The target is nucleoid-associated protein HI_0442, possibly a single domain of it.

Target sequence: MFGKGGLGGLMKQAQQMQEKMQKMQEEIAQLEVTGESGAGLVKITINGAHNCRRIDIDPSLMEDDKEMLEDLIAAAFNDAVRRAEELQKEKMASVTAGMPLPPGMKFPF

Starting minibinder sequence: SPPKTRRELEELARKGEEFLEELREHFEELMEALEELIEDADDDDEREEFKLESIAGQILYQPIRLFAQAKIASLRRQAARAA

Structure prediction before any mutation:
């Protein structure tokens, strides 16, 4: 919030923060995570925008009943979403941890 | 490392709330200082510079506040589940 030199420089700090956040959002949207279920028998890869990039199903599952396969696919997708959300939190925390704070203040987290 | 206890999570949330109050006080002091500079400005260029700094201060304050608020809410939810 307060830059070096007291009240001056807030505009530069605000511009830098907006650019950093925009760049980070673009990076998150392109990063890929892989969710798993059934001890890795189903793997689903999505990006940060939740676009599905790949589904990998172990051939052994093609011999089991349809409902079990459907459950494992749902579980793998939910695991992928959870991991994507964790990645987003990590990236956002990195950006916000570097935000300018008033002198003598630090995040308690 | 071991998961945090309900007490530890609640203490972190409380410290987060203290952080928000201190941040608000600093922001209010900044806005008041800028209002005085705007009122006392000698010419239009100087006045506009201080007005832009006031806007920039608001832009800086909001994401910091929102991040802390979200973290506090997350800690409160974790504490409720730690029972």
């Amino acid at each position: 919030m307060f830059g070096k030199g007291g009240l001056g420089g807030l505009m530069k700090q605000a511009q830098q923060m907006q650019e950093k956040m925009q760049k980070m959002q673009e990076e998150i949207a392109q990063l890929e995570v892989t969710g798993e279920s059934g001890a890795g028998l189903v793997k689903i890869t999505i990006n940060g925008a939740h676009n599905c990039r790949r589904i990998d199903i172990d051939p052994s599952l093609m011999e089991d009943d349809k409902e079990m396969l459907e459950d494992l696919i749902a579980a793998a997708f939910n695991d992928a979403v959870r991991r994507a959300e964790e990645l987003q939190k990590e990236k956002m925390a990195s950006v916000t941890a570097g935000m300018p704070l008033p002198p003598g203040m630090k995040f308690p987290f | 490392s071991p998961p945090k206890t309900r007490r530890e999570l609640e203490e972190l949330a409380r410290k987060g709330e203290e952080f928000l109050e201190e941040l608000r006080e600093h922001f209010e002091e900044l806005m008041e200082a800028l209002e005085e500079l705007i009122e006392d400005a000698d010419d239009d260029d100087e006045r506009e510079e201080f007005k832009l700094e006031s806007i920039a201060g608001q832009i800086l304050y909001q994401p910091i506040r929102l991040f802390a608020q979200a973290k506090i809410a997350s800690l409160r939810r974790q504490a409720a589940r730690a029972a």

All structures and binding outcomes here are computed predictions, not laboratory measurements.

## Candidate 1

Problem: In the binder's second helix, Glu46 has no steady target contact, while Phe67 rests on the target's Thr96 and Phe107. Should Glu46 to Asp with Phe67 to Leu be considered a gain-of-binding variant?

Solution: Yes, it is predicted to gain binding and becomes the current lead. Asp46 stays off the interface, while Leu67 meets the target's Met21 and Met92. Leucine may fit these methionines better than a rigid ring does, though this pair alone cannot assign credit.

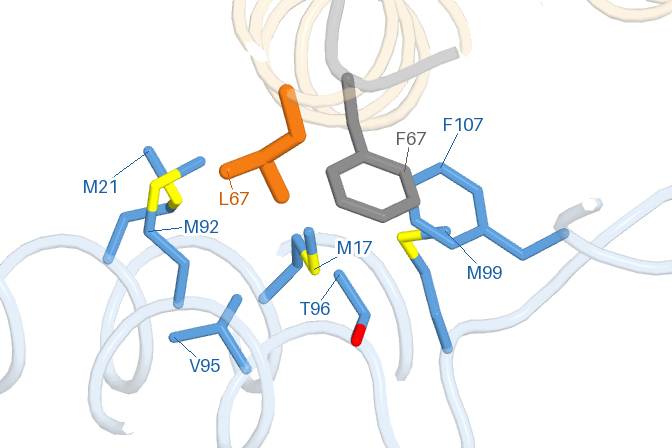
Phe67 to Leu near target Met21, Met92, Thr96 and Phe107, with the old side chain gray, the new one orange and target residues blue. In every panel, a dashed line is a polar contact in that particular model; a bond that most other predictions lack is treated as absent in the text.

## Candidate 2

Problem: The binder's Ala56, in the second helix, touches target Leu10 and Met11, and Leu67 touches target Met21 and Met92. Does Ala56 to Gly with Leu67 to Phe improve binding?

Solution: No, the prediction is roughly neutral, so the current lead stays. Gly56 only grazes target Leu10, Met11 and Ala14, and Phe67 returns to Thr96 and Phe107. Either both mutations matter little or their effects cancel.

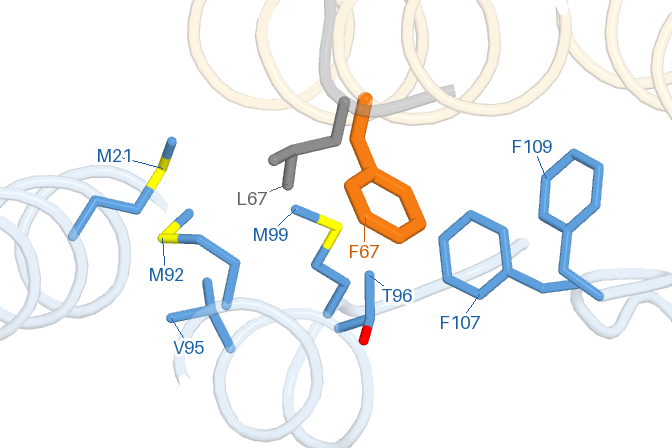
Leu67 to Phe among target Met21, Met92, Thr96 and Phe107.

## Candidate 3

Problem: Is Ala56 to Gly alone, removing the methyl group that touches target Leu10 and Met11, likely to make the binder stickier?

Solution: Yes, it is predicted to be stickier and becomes the current lead. Gly56 makes little contact, but binder Leu30 gains target Leu10, Ile55 gains target Met11, and Glu53 hydrogen-bonds to the target's Leu10 backbone. Losing the methyl may let the target settle closer. Comparison with candidate 2 also favors leucine over phenylalanine at binder position 67.

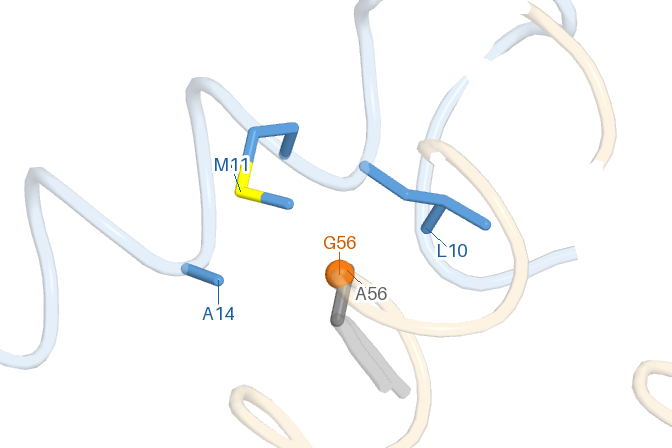
Ala56 to Gly beside target Leu10, Met11 and Ala14.

## Candidate 4

Problem: Ala33, in the binder's first helix, has no steady target contact, and Lys71, in the second, touches target Phe109. What happens to binding with Ala33 to Glu and Lys71 to Met?

Solution: Predicted binding improves, making this the current lead. Glu33 brushes target Leu7, while Met71 reaches target Met92, Phe107 and Phe109. An uncharged, flexible chain plausibly suits this oily patch, although the mutations are not separated.

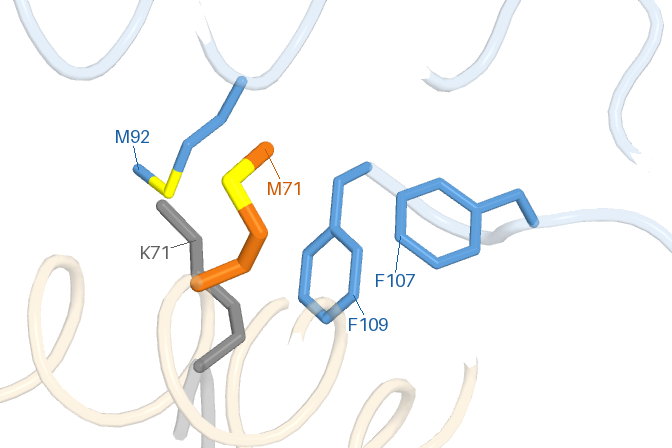
Lys71 to Met with target Met92, Phe107 and Phe109.

## Candidate 5

Problem: Phe19, in the binder's first helix, lies against the target's tail at Leu101 and Met105 through Pro108. Good or bad for binding: Phe19 to Tyr?

Solution: Bad, by prediction, and the current lead stays. Tyr19 keeps the other contacts but loses target Leu101, and binder Leu23 shifts from target Pro102 to Met105. The added hydroxyl may disturb a close nonpolar fit.

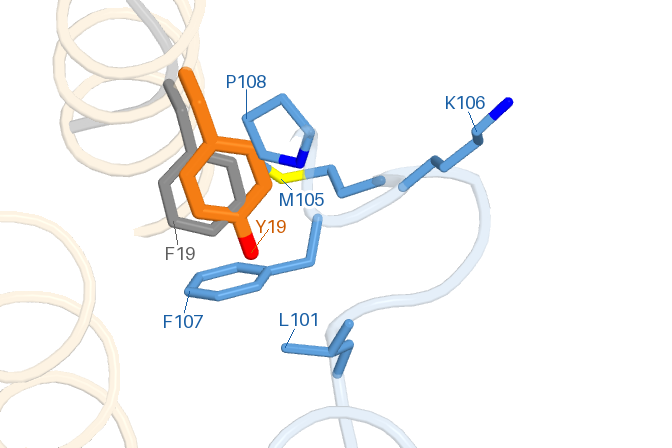
Phe19 to Tyr against target Leu101, Met105, Lys106, Phe107 and Pro108.

## Candidate 6

Problem: Binder Glu33 brushes target Leu7, and Met71 contacts target Met92, Phe107 and Phe109. With Glu33 to Val and Met71 to Asp, does the binder hold on as well as before?

Solution: No, it is predicted to hold on far less well and is dropped. Val33 has no steady contact, and Asp71 keeps only target Phe109. A short, charged side chain in a hydrophobic patch is the likelier cause.

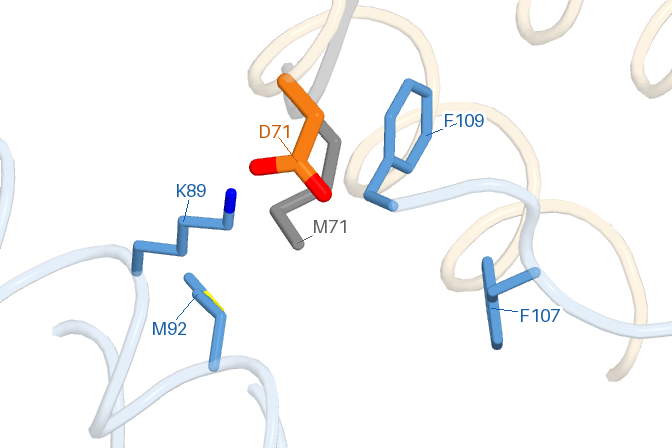
Met71 to Asp near target Lys89, Met92, Phe107 and Phe109.

## Candidate 7

Problem: Leu34, in the binder's first helix, leans on target Leu7. Should Leu34 to Met be considered a gain-of-binding variant?

Solution: No, the computed effect is neutral, and Leu34 stays. Met34 touches the same target leucine, suggesting that either hydrophobic chain serves here.

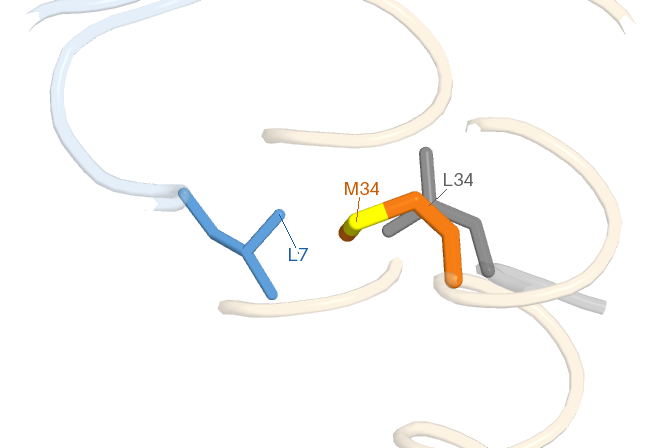
Leu34 to Met beside target Leu7.

## Candidate 8

Problem: In the binder's second helix, Pro63 contacts target Met17 and Met21, while Ala70 just reaches target Met92. Does Pro63 to Gly with Ala70 to Thr improve binding?

Solution: Yes, the modelled binding improves, and this becomes the current lead. Gly63 makes only faint contact, but binder Ile64 picks up target Met17, Thr70 sits against target Met92, and Glu53 adds a hydrogen bond to the target's Met11 backbone. Removing proline may relax the helix, and threonine may fill a gap; either could explain the gain.

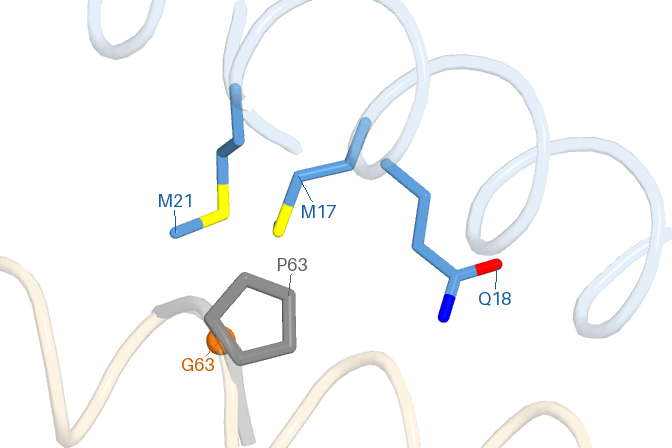
Pro63 to Gly facing target Met17, Gln18 and Met21.

## Candidate 9

Problem: Binder Glu33 now rests on target Leu7. Glu53, in the second helix, lies along target Gly8 to Leu10 and hydrogen-bonds to the backbone of Gly9, Leu10 and Met11. Is Glu33 to Pro with Glu53 to Asp likely to make the binder stickier?

Solution: No, predicted binding is about unchanged, so neither is kept. Pro33 loses steady contact, while Asp53 bonds to the target backbone at Gly8, Gly9 and Leu10. The shorter acid seems able to do a similar job.

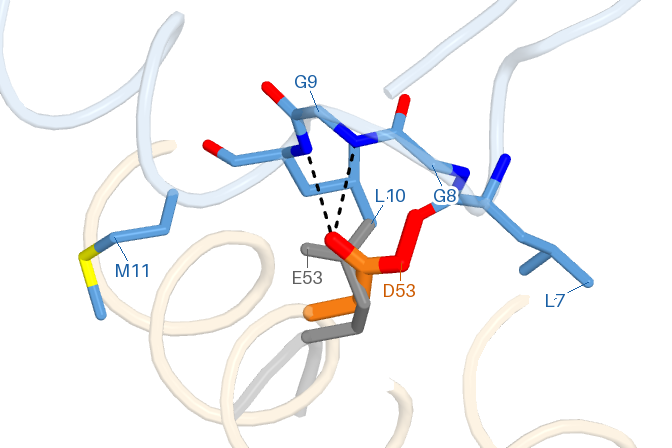
Glu53 to Asp along target Leu7, Gly8, Gly9, Leu10 and Met11.

## Candidate 10

Problem: Binder Phe19 holds the target's tail, and Leu60, in the second helix, nestles among target Leu10, Gln13, Ala14, Met17 and Pro100. What happens with Phe19 to Met and Leu60 to Met?

Solution: Binding is predicted to weaken, and the current lead stays. Met19 retains only target Met105 and Phe107, while Met60 trades target Leu10 for Phe2. Losing the broad aromatic face may be costly, but either mutation could contribute.

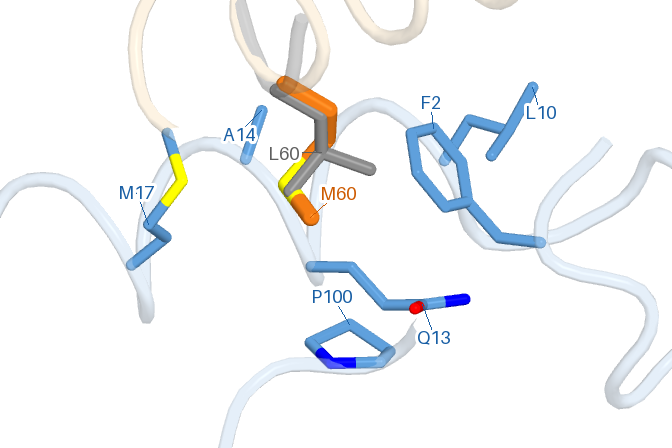
Leu60 to Met among target Phe2, Leu10, Gln13, Ala14, Met17 and Pro100.

## Candidate 11

Problem: Binder Glu53 bonds to the target backbone from Gly9 to Met11, and Ala68, in the second helix, skims target Phe107 and Phe109. Good or bad for binding: Glu53 to Thr with Ala68 to Asp?

Solution: Neither, according to the prediction, so the current lead stays. Thr53 touches target Leu7 and Leu10 without those hydrogen bonds, and Asp68 meets target Phe107. The bonds appear dispensable, unless the new contacts compensate.

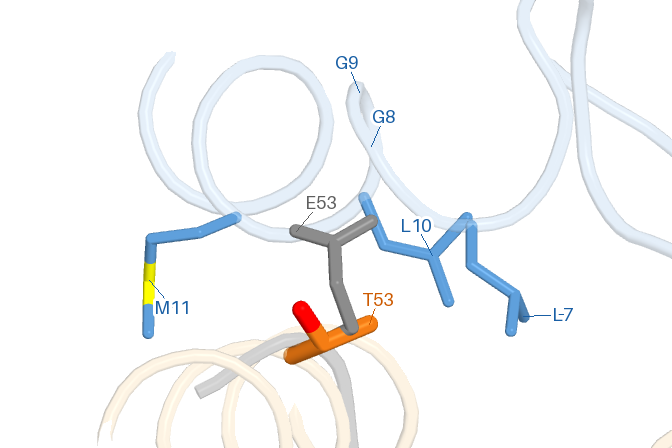
Glu53 to Thr near target Leu7, Gly8, Gly9, Leu10 and Met11.

## Candidate 12

Problem: In the binder's second helix, Leu52 hardly reaches target Met11, while Ile59 contacts target Met11, Ala14 and Gln18. With Leu52 to Ala and Ile59 to Leu, does the binder hold on as well?

Solution: Yes, about as well in the prediction, and the current lead is unchanged. Ala52 still grazes target Met11, Leu59 keeps only Ala14, and binder Leu67 gains target Met17. This edge of the interface seems tolerant.

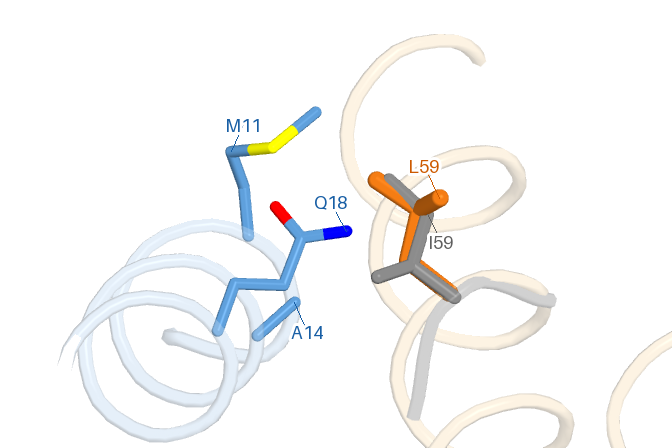
Ile59 to Leu beside target Met11, Ala14 and Gln18.

## Candidate 13

Problem: Binder Gly56 lies lightly against target Leu10, Met11 and Ala14, and Leu60 sits between the target's Leu10 to Met17 stretch and Pro100. Should Gly56 to Glu with Leu60 to Ala be considered a gain-of-binding variant?

Solution: No, a large loss is predicted, and both are discarded. Glu56 only brushes target Met11 and Gln15, while Ala60 reaches just Met11 and Ala14. The pair probably crowds a tight spot while emptying a hydrophobic pocket.

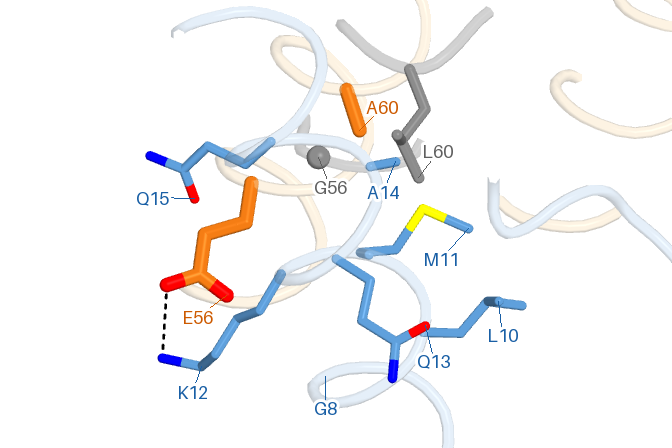
Leu60 to Ala and Gly56 to Glu along target Leu10, Met11, Gln13, Ala14 and Gln15.

## Candidate 14

Problem: Binder Phe19 covers target Leu101 and Met105 through Pro108, and Leu60 occupies the pocket that includes target Leu10 and Met17. Does Phe19 to Leu with Leu60 to Met improve binding?

Solution: No, predicted binding worsens, and the current lead stays. Leu19 loses target Leu101 and Pro108, and Met60 again swaps Leu10 for Phe2. Every replacement of Phe19 gives up target Leu101, suggesting that contact matters, though Met60 may share the blame.

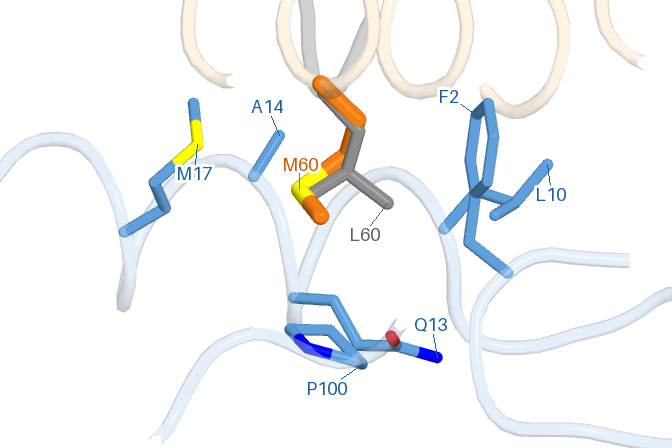
Leu60 to Met with target Phe2, Leu10, Ala14, Met17 and Pro100.

## Candidate 15

Problem: Binder Glu33 touches target Leu7, and Leu67 contacts target Met21, Met24 and Met92. Is Glu33 to Ser with Leu67 to Glu likely to make the binder stickier?

Solution: No, it is expected to be less sticky and is dropped. Ser33 has no steady contact. Glu67 sits by target Met21, Met99 and Phe107, and binder Thr70 and Met71 both lose target Met92. Charge among nonpolar residues is the likelier problem, since candidate 9 tolerates losing Glu33.

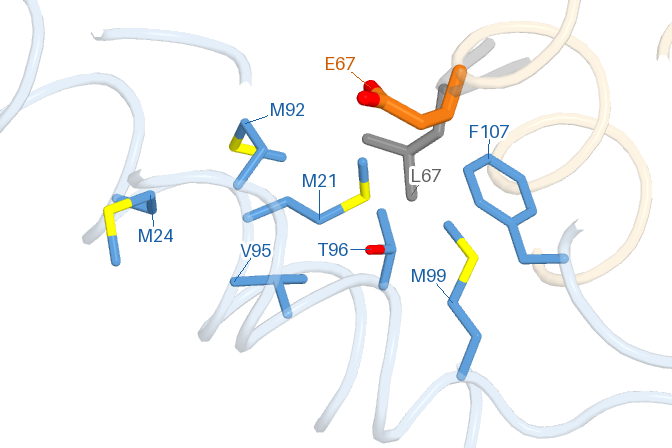
Leu67 to Glu among target Met21, Met24, Met92, Met99 and Phe107.

## Candidate 16

Problem: Binder Leu60 is surrounded by target Leu10, Gln13, Ala14, Met17 and Pro100. What happens to binding with Leu60 to Arg alone?

Solution: Predicted binding gets much weaker, so Leu60 stays. The complex cannot be modelled reliably, leaving no new contacts to interpret. A long, charged side chain probably cannot fit this largely nonpolar pocket.

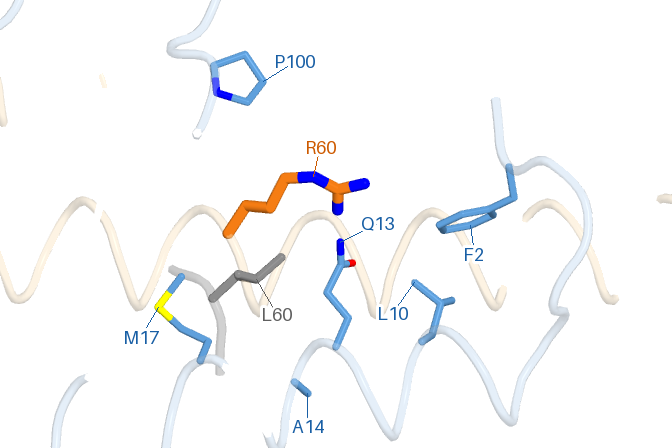
Leu60 to Arg with target Leu10, Gln13, Ala14, Met17 and Pro100.

## Candidate 17

Problem: Ser74, in the binder's second helix, makes glancing contact with target Glu85. Good or bad for binding: Ser74 to Thr?

Solution: Neither, as computed, and Ser74 stays. Thr74 contacts target Glu85 and Lys89, and binder Gln78 hydrogen-bonds to target Glu85 and Glu86, while Ile64 loses target Met17. The polar gains may be worth little where water competes for them.

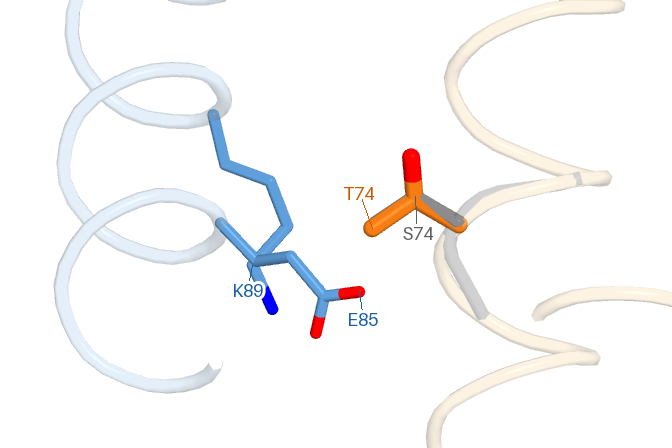
Ser74 to Thr beside target Glu85 and Lys89.

## Candidate 18

Problem: Binder Thr70 rests on target Met92, and Met71 contacts target Lys89, Met92 and Phe109. With Thr70 to Ser and Met71 to Lys, does the binder hold on as well?

Solution: No, its predicted hold is weaker, and the current lead stays. Ser70 scarcely reaches target Met92, and Lys71 keeps only Phe109. Both mutations reduce nonpolar cover on target Met92, which may explain the loss.

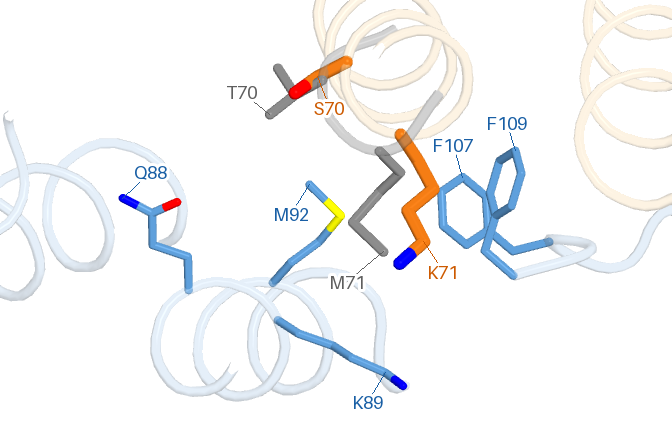
Met71 to Lys and Thr70 to Ser near target Lys89, Met92, Phe107 and Phe109.

## The overall best design

Candidate 8 is the best, with a confidently modelled interface and far better predicted binding than the start. It carries Ala33 to Glu, Glu46 to Asp, Ala56 to Gly, Pro63 to Gly, Phe67 to Leu, Ala70 to Thr and Lys71 to Met.

Final sequence: SPPKTRRELEELARKGEEFLEELREHFEELMEELEELIEDADDDDDREEFKLESIGGQILYQGIRLLAQTMIASLRRQAARAA

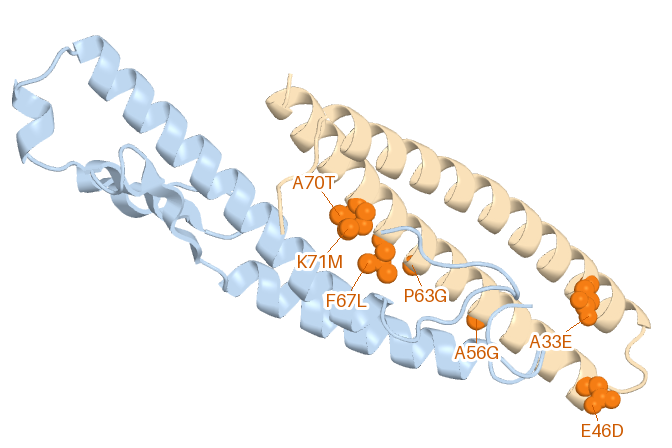
The final complex, with the target pale blue, the binder pale orange and side chains that differ from the start as orange spheres.

## What this target wants

The predictions favor a mostly hydrophobic binder surface. Phe19 offers a plain aromatic ring to the target's tail, and Leu60 fills the pocket formed by target Leu10, Ala14, Met17 and Pro100. Binder Leu67, Thr70 and Met71 supply uncharged packing around target Met92. Glycine is favored at binder position 56, apparently leaving the target room, while Gly63 is supported only together with Thr70.

Binder positions 34, 52, 53, 59, 68 and 74 tolerate the replacements tried, and extra polar contacts near target Glu85 bring no predicted gain. The predictions argue against charge at binder positions 60, 67 and 71, against replacing Phe19, and against enlarging Gly56 while shrinking Leu60.